Designing a minibinder for a DUF86 domain-containing protein

The target is a DUF86 domain-containing protein from Bacteroidota.

Target sequence: MADDIKKFLQDILTCVVSIDIHLQNKRDYNLYTSNITIQRTVERELEIIGEAMNRVLLLKPDIEISFARIIVDLRNKVIHAYDAVNNDSIWKIIIKDIPILKAEVEALLKK

Starting binder sequence: ESEFAKLAKILTKKLLKLGYSYEKITEIVEDDGEAFLNYYEGIINSSEPNSKEAKEARKEYKEDSKAFKKVIKALKKKAKQ

Computed backbone of the complex, before any changes:
Amino acid sequence: MADDIKKFLQDILTCVVSIDIHLQNKRDYNLYTSNITIQRTVERELEIIGEAMNRVLLLKPDIEISFARIIVDLRNKVIHAYDAVNNDSIWKIIIKDIPILKAEVEALLKK
Amino acid sequence: ESEFAKLAKILTKKLLKLGYSYEKITEIVEDDGEAFLNYYEGIINSSEPNSKEAKEARKEYKEDSKAFKKVIKALKKKAKQ
């Protein structure tokens, strides 16, 4: 695996772990929706994940990451706050897509 | 098949490939299943009782609760083997 791809995958994994830490390892919907600091931090982590994913896709478009395009599209929406980022949409990505992304990135880095 | 059940199958397969034990996979899948139920419960509790959102969330909660119990039972059985 090319060193650049490995670095971006490591960045993604670091950010996924950071999201869990900022959520206090609970993934509590009410905590998230009531705490603007957590929301902004998670949004920032998702921005970094999406940028790194975009870089990975440019270098290896056929990489085995199930929701790569959804993650990149989310980053674009967060950057353009004008598109009204919805907390429920982000939360669904956190509980649905992020666990699979973490497992897929871990598998790729183990290779 | 519920959204949680689909996710749990994918996640279990990938974690097994990484060398995770069934005991550890059960912990991870339990945490994720609790997150699914917590989300729908949050929607139910914060919505008008007869709203479209509340009705959909109650349906999802019921489906995912059933799937959660079944998935965890299966994983714990595997962990004993």

All structures and binding outcomes here are computed predictions, and none has been measured.

Is the binder's K14Y and N38K mutant good or bad for binding, compared with the starting design?

Prediction: Very bad. In helix 1, K14 packs against target A103 and E104 and forms a salt bridge with E104. In helix 2, N38 hydrogen-bonds to the backbone of target Y29. The mutant cannot be placed reliably, and either substitution could be responsible. The starting sequence remains the working design.

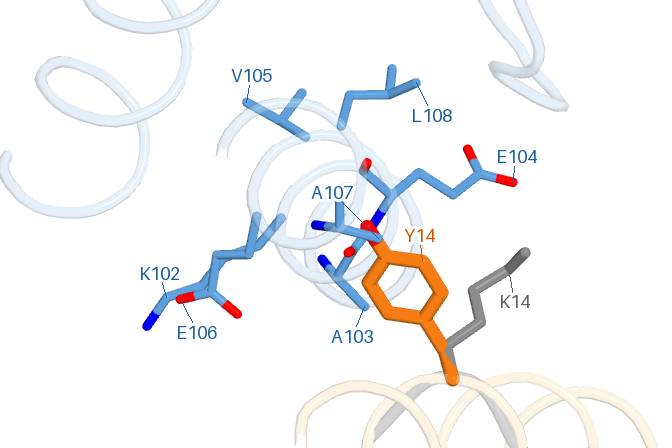
K14Y overlaid on the earlier pose near target A103, E104 and A107, with the old side chain gray, the new one orange and target residues blue. Dashes in these pictures mark polar contacts in a single prediction; some don't hold up in repeat predictions, and the text doesn't count them.

Will N38Y let the binder engage the target more strongly?

Prediction: No, far less strongly. No dependable pose emerges. A tyrosine ring is probably too bulky to reproduce the short asparagine's hydrogen bond to the backbone of target Y29.

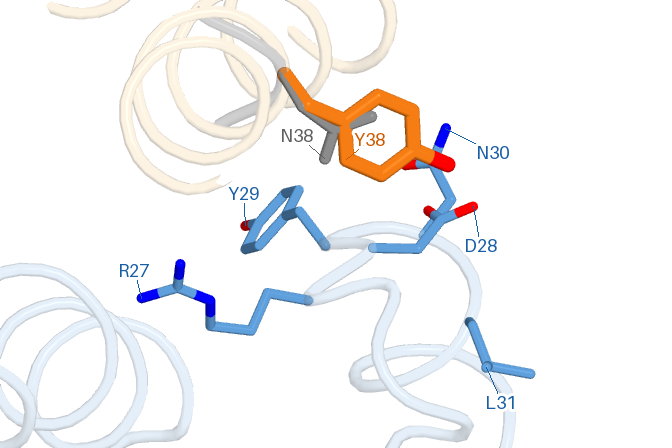
N38Y overlaid on the earlier pose near target R27, D28 and Y29.

Which binds more strongly, L18Y or the working design?

Prediction: Neither; they look equivalent. In helix 1, L18 lies against target E106, A107 and K110, with a backbone hydrogen bond to K110. Tyrosine rests on target A103 and A107 instead, apparently an even trade. Leucine stays.

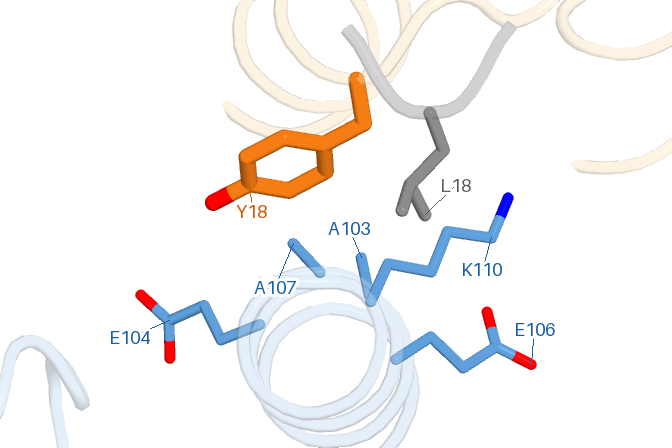
L18Y near target A103, E106, A107 and K110.

Are L11I and I43L together good or bad for binding?

Prediction: Bad. Position 11 in helix 1 shifts from target P99 to I100, position 43 in helix 2 still meets target Y29, and binder Y20 gains contact with target A103. Both swaps keep hydrophobic character, so shape may matter, but their effects cannot be separated. Neither is kept.

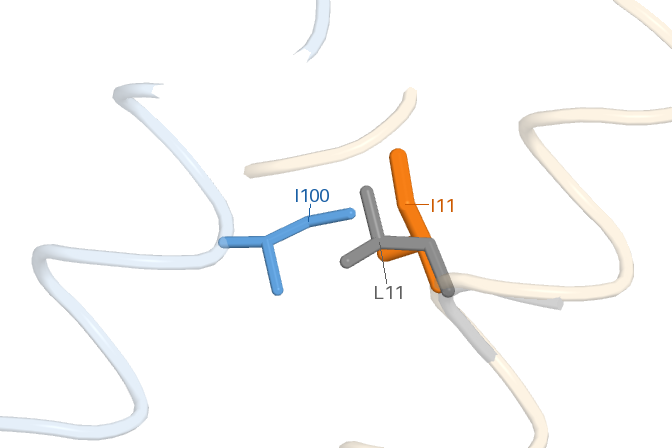
L11I beside target I100, with the old binder overlaid on the new pose.

Will N38R let the binder engage the target more strongly?

Prediction: No, far less strongly. The mutant's position on the target is uncertain. Arginine offers hydrogen-bond donors, but like tyrosine and lysine it may be too long for the spot where asparagine meets the backbone of target Y29.

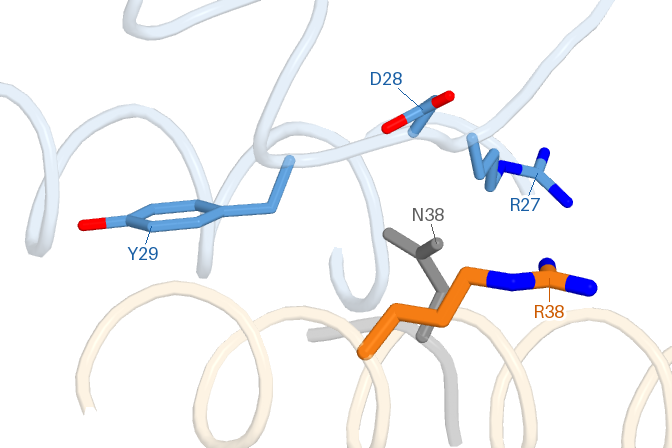
N38R near target R27, D28 and Y29.

Which binds more strongly, K14Y alone or the working design?

Prediction: The working design, by a wide margin. Even without N38K, this substitution leaves no reliable pose. Tyrosine lacks the positive charge that pairs with target E104, a likely cause.

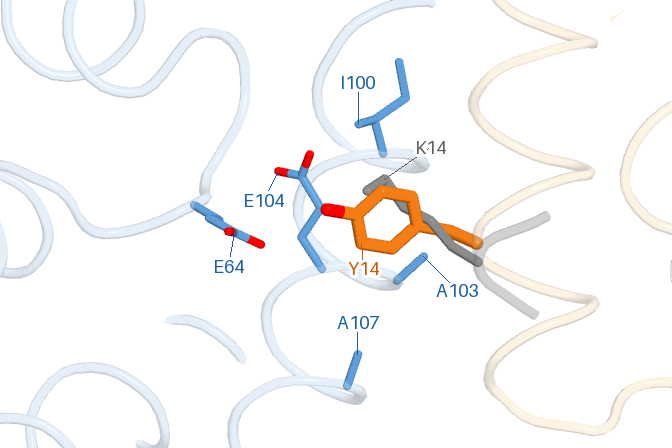
K14Y near target I100, A103, E104 and A107.

Is D31G good or bad for binding?

Prediction: Very bad. D31 in helix 2 makes a backbone hydrogen bond with target R27, whereas glycine only grazes that residue. Glycine's flexibility may also loosen the helix, and removing an acid near an arginine could add to the cost.

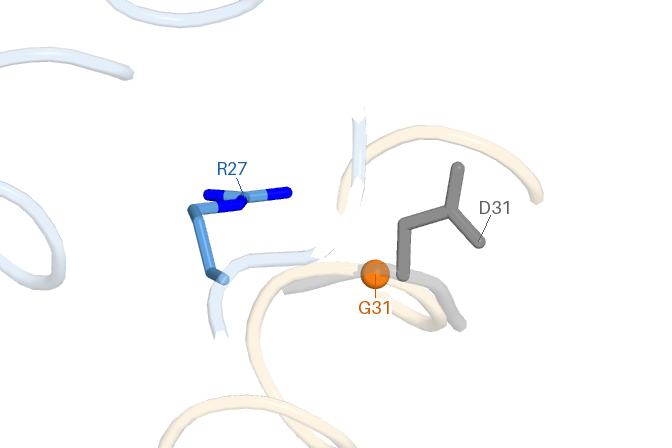
D31G beside target R27.

Will Y39N with G42P let the binder engage the target more strongly?

Prediction: No, far less strongly. In helix 2, Y39 nestles among target Y29, W91, K92 and I95, while G42 just brushes target Y29 and N30. The mutant yields no trustworthy pose. Asparagine removes a broad ring and proline tends to break helices, so either could be at fault.

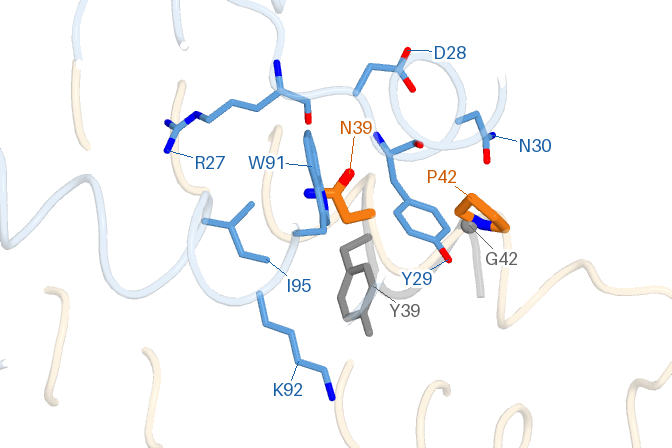
Y39N and G42P overlaid on the earlier pose near target Y29, N30, W91, K92 and I95.

Which binds more strongly, F36M or the working design?

Prediction: The working design, by far. F36 in helix 2 presses against target I95 and K96, and with methionine no convincing complex forms. Both side chains are hydrophobic, which suggests that the ring's rigid shape matters.

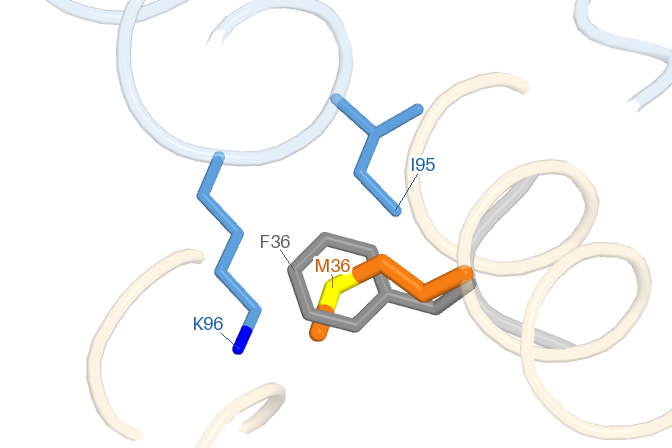
F36M near target I95 and K96.

Is L7R good or bad for binding?

Prediction: Very bad. L7 in helix 1 only skims target I95, K96 and I100, yet the mutant has no reliable pose. Arginine may put an unwelcome charge beside these hydrophobic residues and lysine, or disturb the binder's own packing.

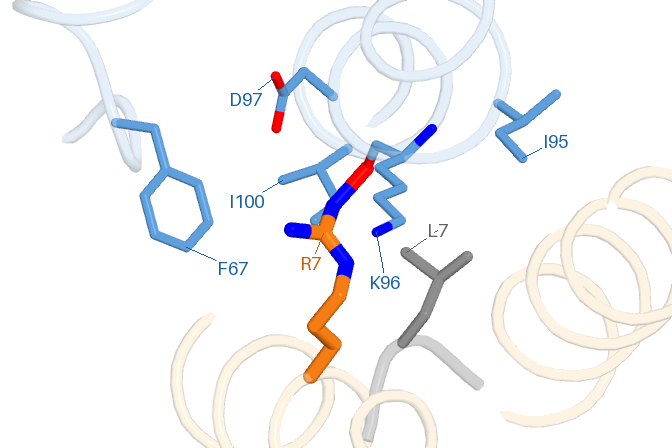
L7R near target I95, K96 and I100.

Will G42D let the binder engage the target more strongly?

Prediction: No, far less strongly. Where glycine makes little contact, aspartate packs against target Y29 and N30 and hydrogen-bonds to N30, including its backbone. Binder Y39 also gains a hydrogen bond to target D88. However, the new acid sits near the like-charged target D28, binder A35 loses target I95, and binder I43 loses target Y29. Repulsion and displaced packing probably outweigh the gains.

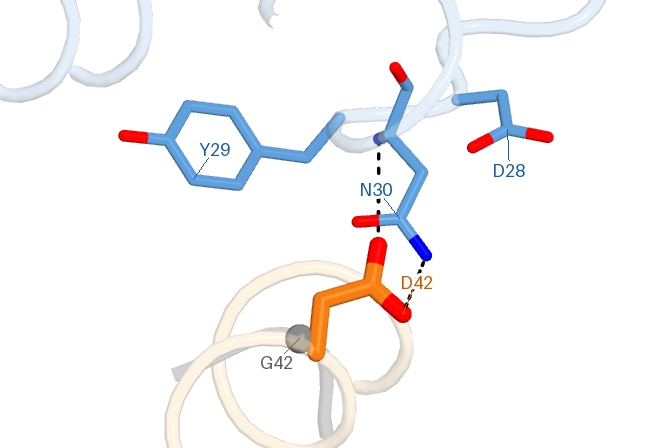
G42D near target D28, Y29 and N30.

Which binds more strongly, K14F or the working design?

Prediction: The working design, by a large margin. Phenylalanine, like tyrosine, leaves the pose unresolved. Neither ring can form lysine's salt bridge with target E104, which points to a need for charge or a slender side chain.

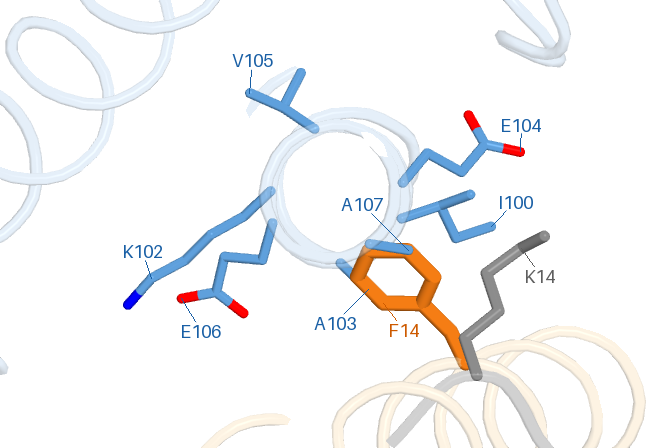
K14F overlaid on the earlier pose near target I100, A103 and E104.

Is Y39R good or bad for binding?

Prediction: Very bad. The mutant cannot be docked with any certainty. Although target D88 is nearby, a flexible, charged chain seems a poor replacement for a ring seated among target Y29, W91, K92 and I95.

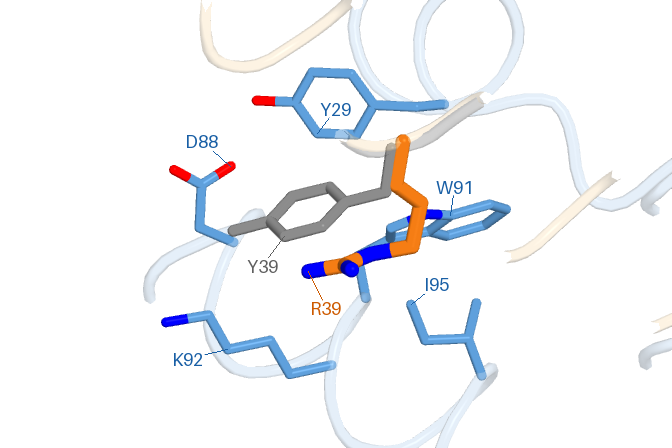
Y39R overlaid on the earlier pose near target Y29, D88, W91, K92 and I95.

Will S46K let the binder engage the target more strongly?

Prediction: Yes, far more strongly. S46 in helix 2 has no consistent contact with the target. Lysine forms a salt bridge with target D88 and both packs against and hydrogen-bonds to target Y29. Its reach and charge plausibly extend the interface. Elsewhere, binder L18 gains target A103, and binder E53 comes near the like-charged target D88. This mutant becomes the working design.

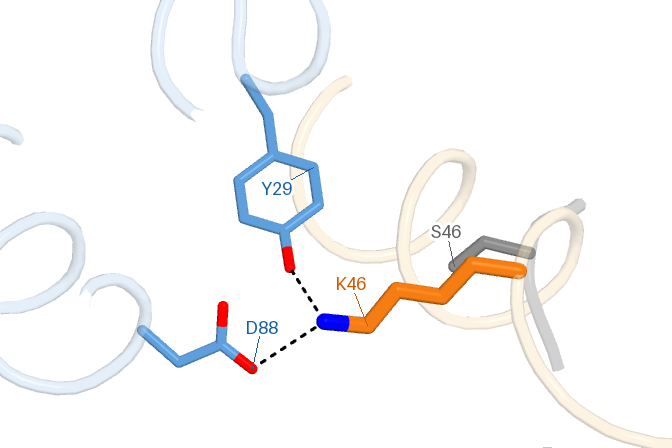
S46K near target Y29 and D88.

Which binds more strongly, E53K or the working design carrying K46?

Prediction: The working design. The substitution, in helix 3, turns a like-charge encounter with target D88 into a salt bridge, so the contacts do not explain the decline. E53 stays.

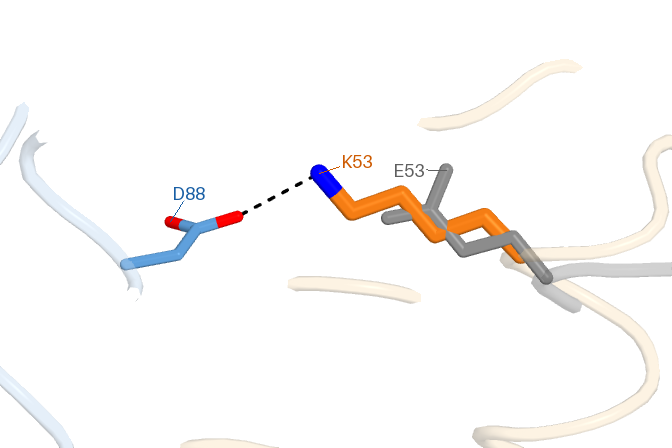
E53K beside target D88.

Is Y39F good or bad for binding?

Prediction: Neither good nor bad. Phenylalanine keeps the packing against target Y29, W91, K92 and I95 and adds D88. Given the arginine result, the ring appears to matter and the hydroxyl to be dispensable. Tyrosine is retained.

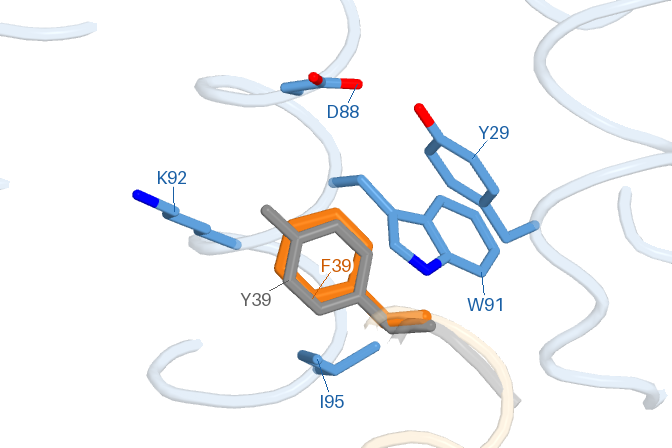
Y39F among target Y29, D88, W91, K92 and I95.

Will L18A with N38D let the binder engage the target more strongly?

Prediction: Yes, more strongly. Alanine still touches target E106 and A107 but gives up A103 and the backbone hydrogen bond to K110. Aspartate, about asparagine's size, keeps the hydrogen bond to the backbone of target Y29 despite the like-charged target D28 nearby.

Binder L15 now meets target A103, binder K17 forms a salt bridge with target E64, and binder Y20 packs against target E106. Binder K14 loses target I100, binder D32 loses its salt bridge with target R27, and binder E53 no longer lies close to target D88. The smaller alanine may let helix 1 settle differently, but neither substitution is tested alone. Both enter the working design.

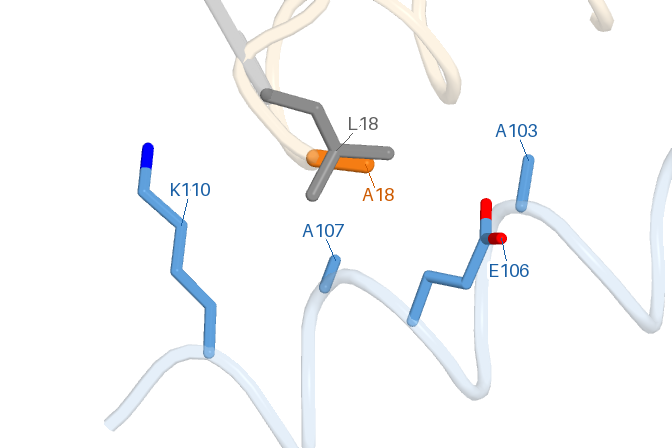
L18A near target A103, E106, A107 and K110.

Which binds more strongly, D32Q or the working design?

Prediction: Neither; they look about equal. D32 in helix 2 now makes only glancing contact with target I95 and P99. Glutamine adds a hydrogen bond to the backbone of I95 without evident benefit, so aspartate stays.

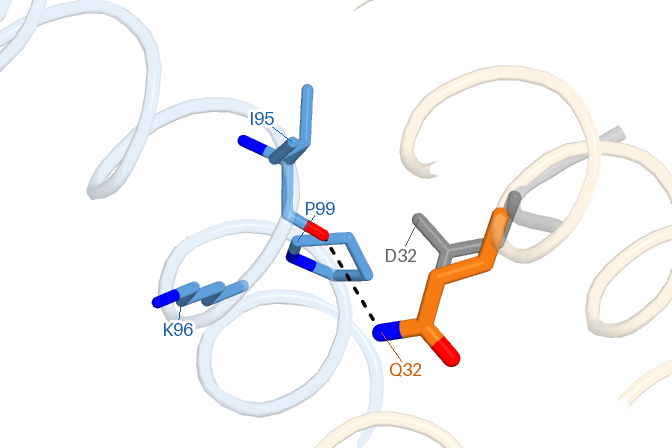
D32Q near target I95, K96 and P99.

The best design overall carries L18A, N38D and S46K. It has a confidently modelled interface and is predicted to bind far more strongly than the starting design.

Final binder sequence: ESEFAKLAKILTKKLLKAGYSYEKITEIVEDDGEAFLDYYEGIINKSEPNSKEAKEARKEYKEDSKAFKKVIKALKKKAKQ

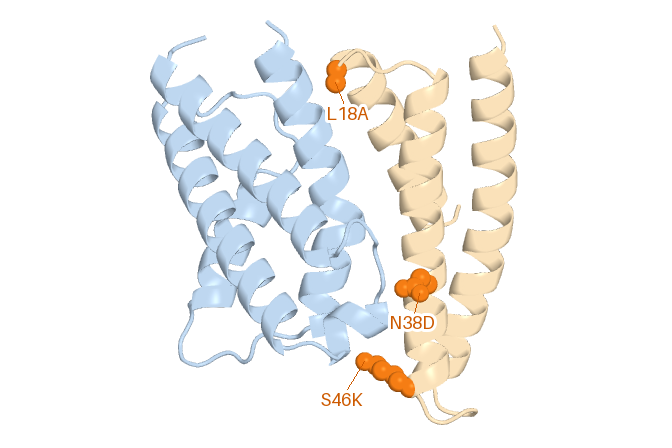
The final complex, with the target pale blue, the binder pale orange and the side chains that differ from the start shown as orange spheres.

On binder helix 2, the predictions favor aromatic rings at 36 and 39: phenylalanine against target I95 and K96, and tyrosine or phenylalanine among target Y29, W91, K92 and I95. They favor a short asparagine or aspartate at 38 for the backbone of target Y29, aspartate at 31, glycine at 42, and lysine at 46 to reach target Y29 and D88.

On helix 1, they favor lysine at 14 opposite target E104 and leucine at 7 beside target K96. Binder L11 and I43, changed only together, are best left on target P99 and Y29, respectively. Positions 18 and 32 appear more forgiving.

The predictions argue against rings at 14, long or bulky side chains at 38, arginine at 7 or 39, methionine at 36, glycine at 31, aspartate at 42 and lysine at 53. An added hydrogen bond or salt bridge does not by itself ensure stronger predicted binding.